Researcher: A tryptophan on a helix of the target, a putative bacterial endonuclease, lies in the middle of the site this nanobody covers.

The target sequence is: MSNHSYWVYIVASGPSGWLYVGMTNDLIRRIGEHKHGQVDGYSRERGTDQLVWYEHHRYVDQAILREKRIKRWLRPWKFALIEEMNPQWADLYGGLMHFGDDKRTVATLHPK

The starting nanobody is: QLQLVESGGGLVQAGGSLRLSCTASGSVEAMGWFRQGPGKEREFVAVIMWGTYFPYYVDSVKGRFTISRDNAKNTLYLQMNSLKSEDTAVYYCAAESAGVPDQTYWGKGTRVTVSS

Backbone model:
Amino acid sequence: MSNHSYWVYIVASGPSGWLYVGMTNDLIRRIGEHKHGQVDGYSRERGTDQLVWYEHHRYVDQAILREKRIKRWLRPWKFALIEEMNPQWADLYGGLMHFGDDKRTVATLHPK
Amino acid sequence: QLQLVESGGGLVQAGGSLRLSCTASGSVEAMGWFRQGPGKEREFVAVIMWGTYFPYYVDSVKGRFTISRDNAKNTLYLQMNSLKSEDTAVYYCAAESAGVPDQTYWGKGTRVTVSS
């Protein structure tokens, strides 16, 4: 019965650019909102609309704690986290769209 | 109340080597090194992700510095080779706690002086 999925994610304005850390239960929709400047003023003003990192969580409490921790991390810590997974700072959104909205596929792309 | 204790600083000639150590009293998600040179802002040097062992460096130290860890001793190391006068600084250990409260913790620092 526990089919809920949560994602902690980082969007960037470009390689080594401005960062925005967030959490969502619908990663594809939320990144689309970032790309249209529909999340908040900070993200819109800084152009943080490229998905550079994400992490799946089964439980919302774990996702909330993870998001809060990463938000507070020093900027170089966030860069290290991103580059471990995504050394080229590629926009990962296209990969999600190519595999469709299969939640199993999204979870497999960044299993945790 | 994560505690970080640095050691290993000292005086060394340019071109020489030095190894810094930092022991953490509790669980961490990441540990790293920052430094502050005379009259400068504190700057990032290197970090290691605790779960994956992934290292990340500032460009100016790549190829010269190596960050590593010893899980059994809960200790972070920074091997500094080919030292230059611009590496002179107080080196601070920093950690992101794996527990609560979720804070960045800082050591008191260890001084490295590179003489020409």

How do they meet?

Modeller: Every structure and binding effect here comes from computational prediction, with no laboratory measurement behind it. Numbering is sequential along each chain, not by an antibody scheme.

That tryptophan, target W77, is surrounded by binder A30, F34, F44, V47, M49, A94 and E96. On one side, binder T52, F54 and Y56 cover target F79, A80, E83 and E84. On the other, binder E29, E96 and D102 face target R66, R69 and R72. Each step mutates the best design so far, the template.

Researcher: What does F54M/D102N do?

Modeller: Predicted affinity falls sharply. N102 keeps the aspartate's contacts with target R69 and R72, but M54 loses the ring's packing against target E83 and E84, making it the likelier cause.

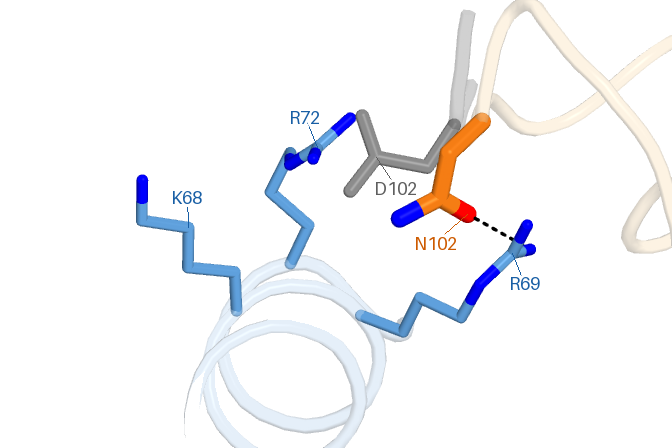
D102N near target K68, R69 and R72, with the old side chain gray, the new one orange and target residues blue. The close-ups each come from a single predicted structure, whose polar contacts are dashed; a bond that most other predictions lack is treated as absent in the text.

Researcher: And Y56Q?

Modeller: The variant is predicted to bind far more weakly. The tyrosine lies against target F79, A80 and E83, whereas glutamine leaves the binder without a reliable placement. This helix face probably needs the broad ring.

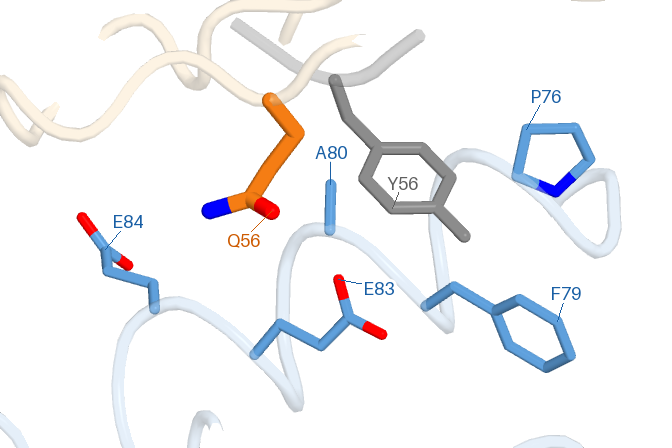
Y56Q beside target F79, A80 and E83.

Researcher: What about E29Y/G99Q?

Modeller: Predicted affinity decreases. Position 29 trades salt bridges to target R66 and R69 for a hydrogen bond and packing with R69. G99 only grazes that arginine, Q99 finds no lasting partner, and binder A98 loses its backbone hydrogen bond to it. Either mutation could be responsible.

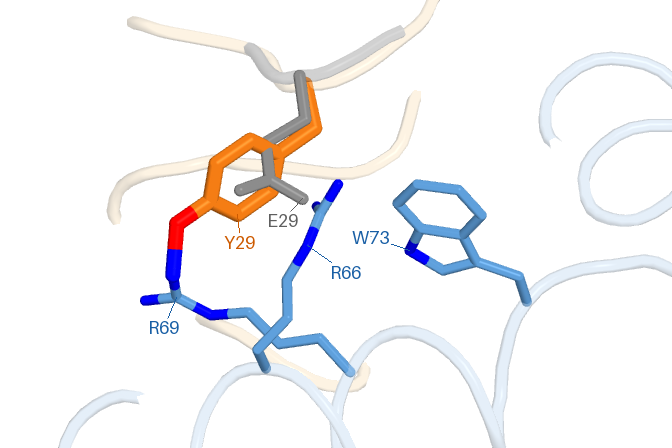
E29Y with target R66, R69 and W73.

Researcher: How does A30P/V100E fare?

Modeller: Predicted affinity rises, and this becomes the template. A30 touches target W77 alone, while P30 reaches W73 too, and binder F34 gains target P76. Neither residue at 100 makes steady contact. Proline's ring plausibly suits the two tryptophans, though its effect is not isolated.

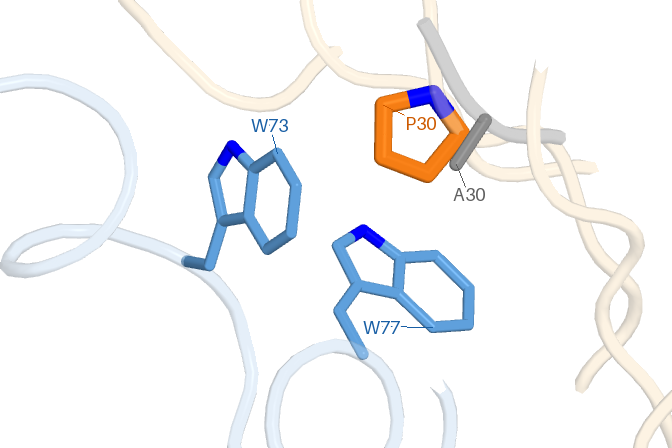
A30P beside target W73 and W77.

Researcher: What comes of G32Y/D102W?

Modeller: A large decrease in predicted affinity. G32 just brushes target W77, and D102 forms a salt bridge with target R69. The variant's placement is uncertain, so crowding by the new rings is only a guess.

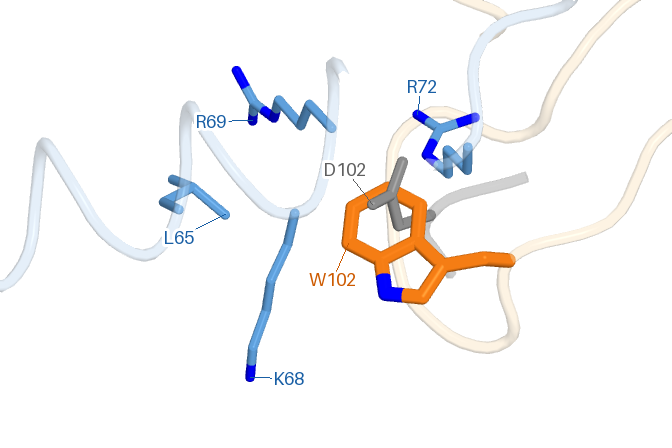
D102W near target L65, K68, R69 and R72.

Researcher: And E29F/G32D?

Modeller: Predicted affinity falls steeply, with no dependable pose. Phenylalanine cannot keep the salt bridge to target R69, and aspartate may bury a charge beside target W77, where glycine takes almost no room.

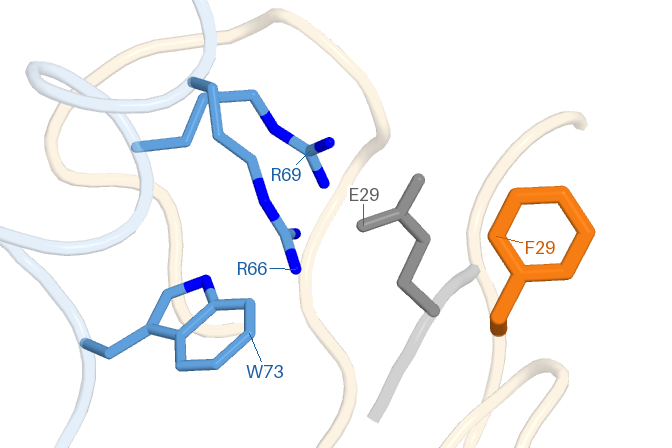
E29F near target R66, R69 and W73, with the variant laid onto the earlier design's pose.

Researcher: What happens with P101V?

Modeller: Predicted affinity is about unchanged, and the template keeps proline. Neither side chain makes lasting contact with the target here.

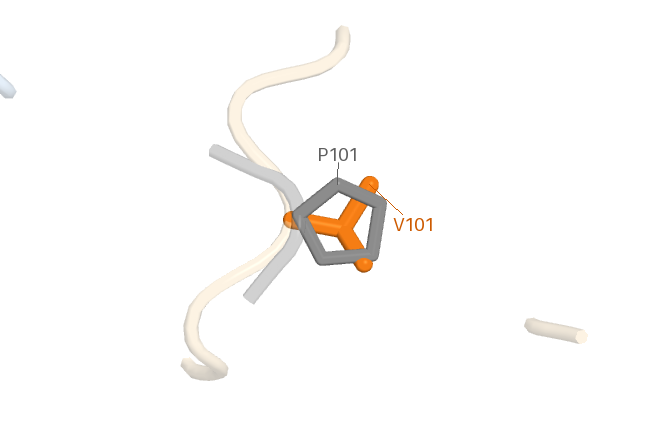
P101V, with no target residue close enough to draw.

Researcher: How about G32I/T52K?

Modeller: This design is predicted to bind much more weakly and cannot be placed with confidence. Lysine replaces a threonine that packs against and hydrogen-bonds to target E84, while isoleucine adds bulk near target W77. Three replacements of G32 now accompany large losses, suggesting little room there, although none comes alone.

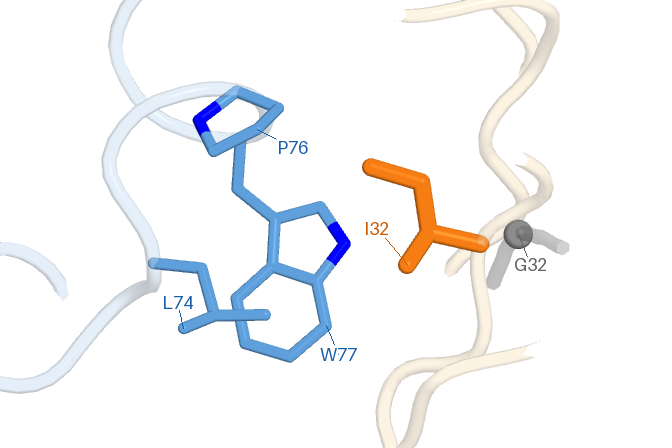
G32I near target L74, P76 and W77.

Researcher: What does E29Y/P30L give?

Modeller: Much the same predicted affinity, so the template stays. L30 touches both target tryptophans, as proline does. Y29 exchanges the salt bridge to target R69 for a hydrogen bond, and binder D102 gains a salt bridge to target R72. A charge at 29 seems dispensable in this setting.

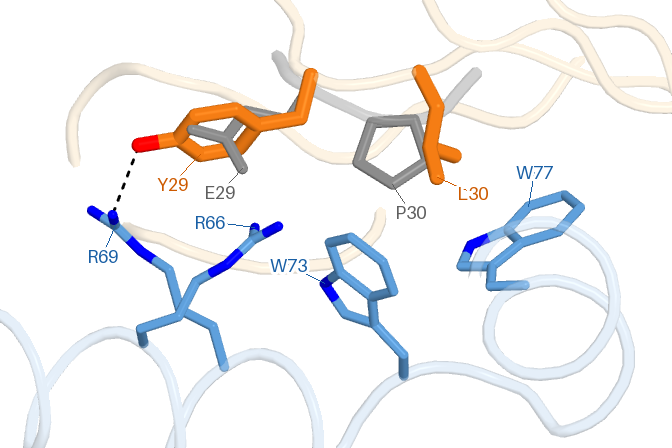
E29Y/P30L with target R66, R69, W73 and W77.

Researcher: And P30D/D102Y?

Modeller: Predicted affinity falls. D30 no longer reaches target W73, and binder E96 lets go of target W77. Y102 gives up the salt bridge to target R69 but adds packing on target L65. A carboxylate at 30 may suit the aromatic surface poorly, though the mutations are not separated.

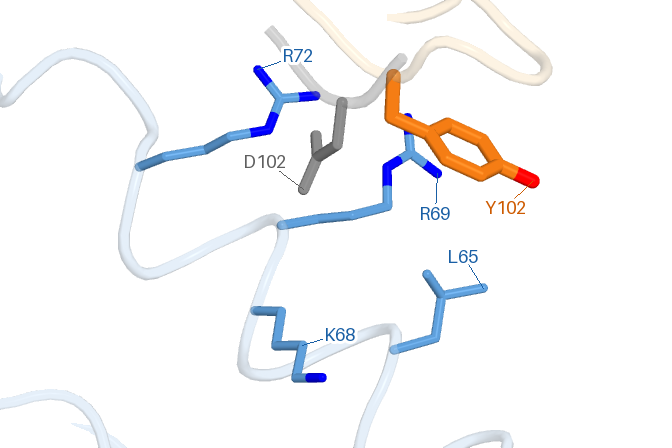
D102Y beside target L65, K68, R69 and R72.

Researcher: What is the effect of E29D?

Modeller: The nanobody is predicted to bind more tightly, and D29 joins the template. Glutamate's salt bridge and packing with target R69 give way to a backbone hydrogen bond, while binder M49 loses target A80. These contacts do not readily explain the gain.

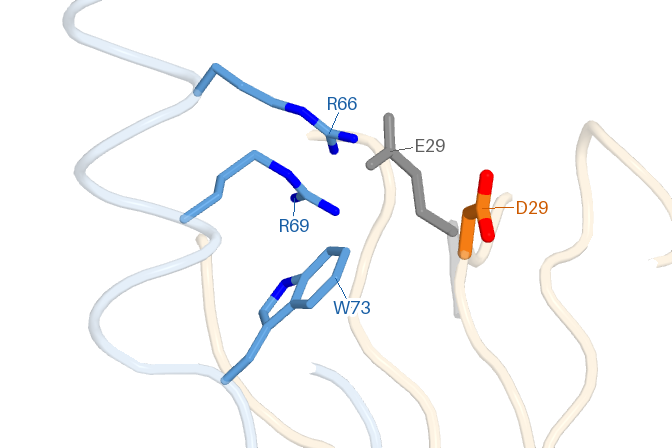
E29D near target R66, R69 and W73.

Researcher: How does D102Y/T104I compare?

Modeller: Predicted affinity holds about level, and neither is kept. Y102 trades polar bonds with target R69 and R72 for contact with L65. I104 retains threonine's contact with target L74 and adds W77, but binder F34 and F44 lose that tryptophan. Gains and losses may cancel.

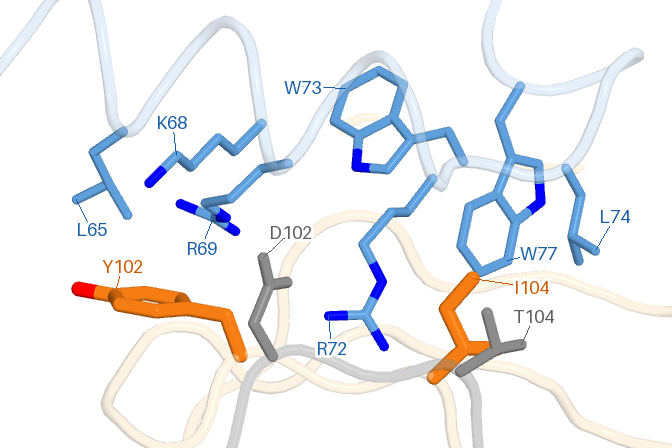
D102Y/T104I with target L65, R69, R72, L74 and W77.

Researcher: And D102G?

Modeller: There is little change in predicted affinity, and the template stands. Glycine only skims target R69 and R72, so the aspartate's salt bridge apparently adds little, as is common for charge pairs exposed to water.

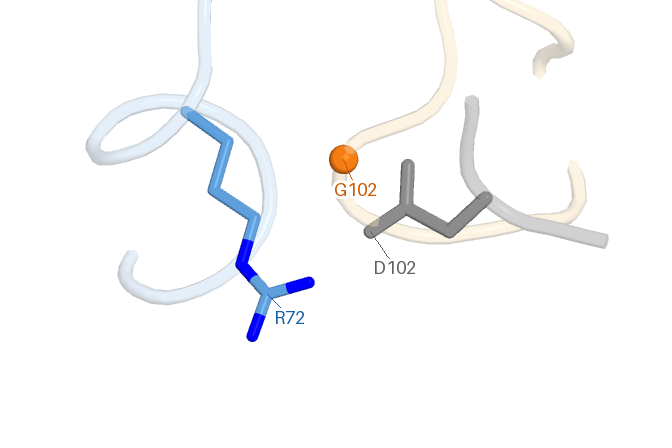
D102G near target R72, with the old binder laid onto the new pose.

Researcher: What about P30G/M49T?

Modeller: Predicted affinity decreases greatly. P30 rests on target W73 and W77, and M49 on W73, whereas their smaller replacements scarcely reach either. Losing nonpolar cover over the tryptophans is the likely cost.

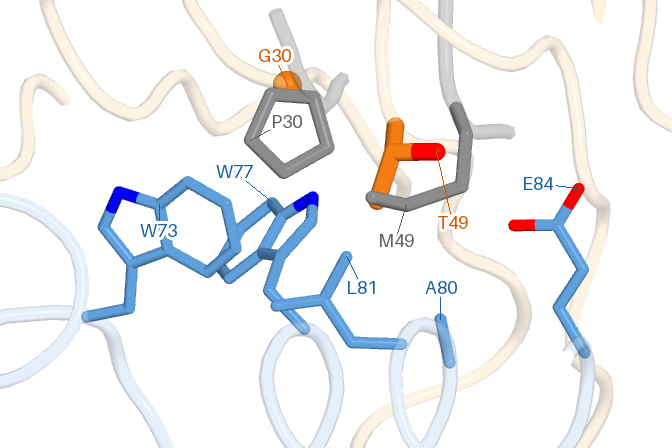
P30G/M49T beside target W73, W77, A80 and L81.

Researcher: Where does A98L/D102G lead?

Modeller: To roughly equal predicted affinity and the same template. L98 makes a backbone hydrogen bond to target R69, which alanine only grazes, but binder D29 and S97 lose theirs. G102 again sheds the aspartate's bonds.

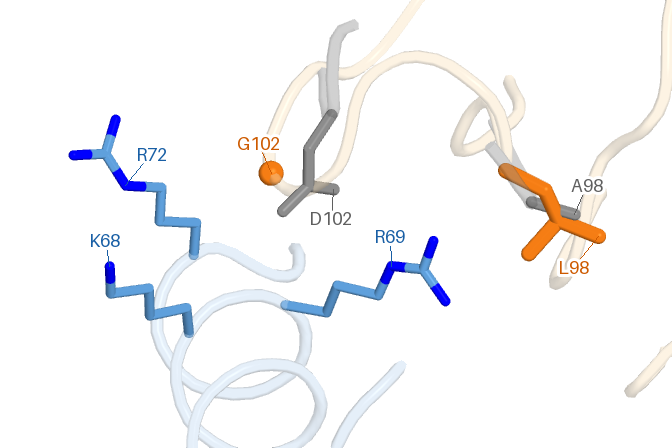
A98L/D102G near target K68, R69 and R72.

Researcher: And M49H/T52V?

Modeller: The variant is predicted to bind far more weakly. H49 keeps methionine's contact with target W73, and adds packing on target W77 and a hydrogen bond to its backbone. Valine has threonine's shape without the hydroxyl, and loses hold of target E84. That points toward position 52, without clearing histidine.

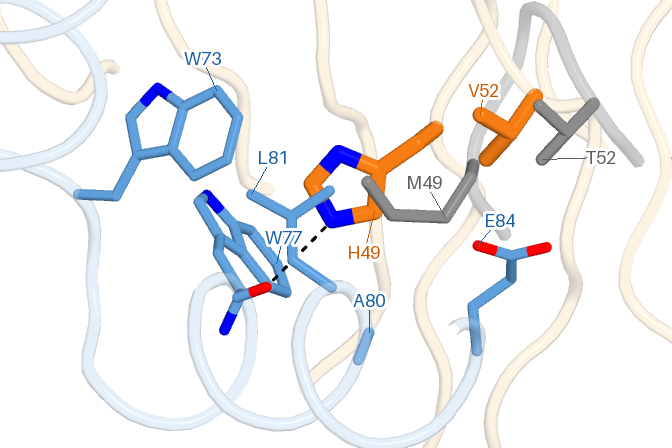
M49H/T52V with target W73, W77 and E84.

Researcher: What does E96A/P101V do?

Modeller: Predicted affinity increases, and both enter the template. A96 largely gives up glutamate's contacts with target W73 and W77, but V101, unlike proline, settles against target K68, R69 and R72. Binder E100 gains a backbone hydrogen bond to target R69, and binder Y56 a hydrogen bond to target E83. Since P101V alone is neutral on an earlier template, trimming residue 96 may let the loop reseat.

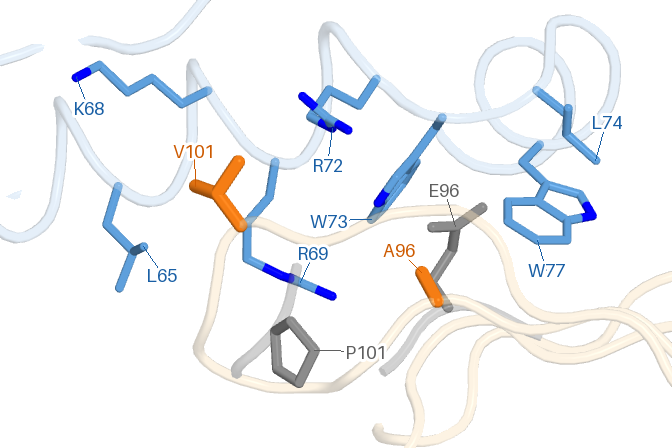
E96A/P101V with target K68, R69, R72, W73 and W77.

Researcher: How about W50V?

Modeller: Predicted affinity hardly moves, and the template is retained. Neither residue at binder position 50 steadily touches the target.

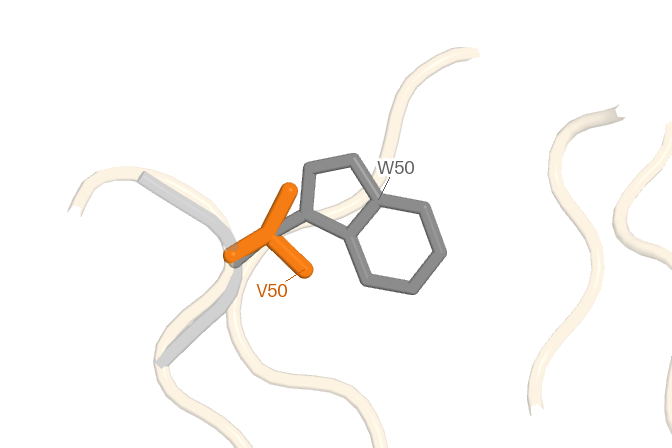
W50V, with no target residue near enough to draw.

Researcher: Which design is best overall?

Modeller: The one carrying E29D/A30P/E96A/V100E/P101V, which has a confidently modelled interface and is predicted to bind far more tightly than the start.

Its sequence is: QLQLVESGGGLVQAGGSLRLSCTASGSVDPMGWFRQGPGKEREFVAVIMWGTYFPYYVDSVKGRFTISRDNAKNTLYLQMNSLKSEDTAVYYCAAASAGEVDQTYWGKGTRVTVSS

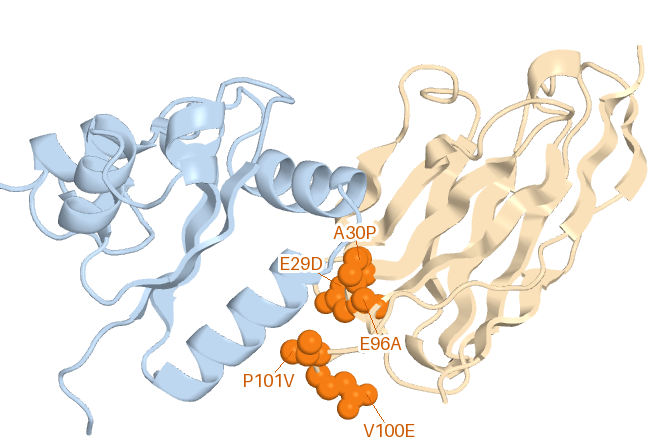
The whole final complex, with the target pale blue, the binder pale orange and side chains that differ from the start as orange spheres.

Researcher: What does this target want from a binder?

Modeller: The predictions favor nonpolar cover over target W73, L74, P76 and W77, with proline or leucine at binder position 30 and methionine at 49. Binder F34, F44, V47, A94 and W106 also line this patch, though no step tests them. Along target F79 to E84, they favor aromatic rings at binder 54 and 56 and threonine's hydroxyl at 52, with the cleanest evidence for Y56.

At the target's basic patch, backbone hydrogen bonds and packing appear to matter more than salt bridges. Binder D29 and a small A96 paired with V101 are favored, while 102 tolerates glycine. The changes to avoid, mostly judged from paired mutations, are adding a side chain at binder 32, placing glycine or aspartate at 30, shrinking 49, and removing the hydroxyl at 52 or the rings at 54 and 56.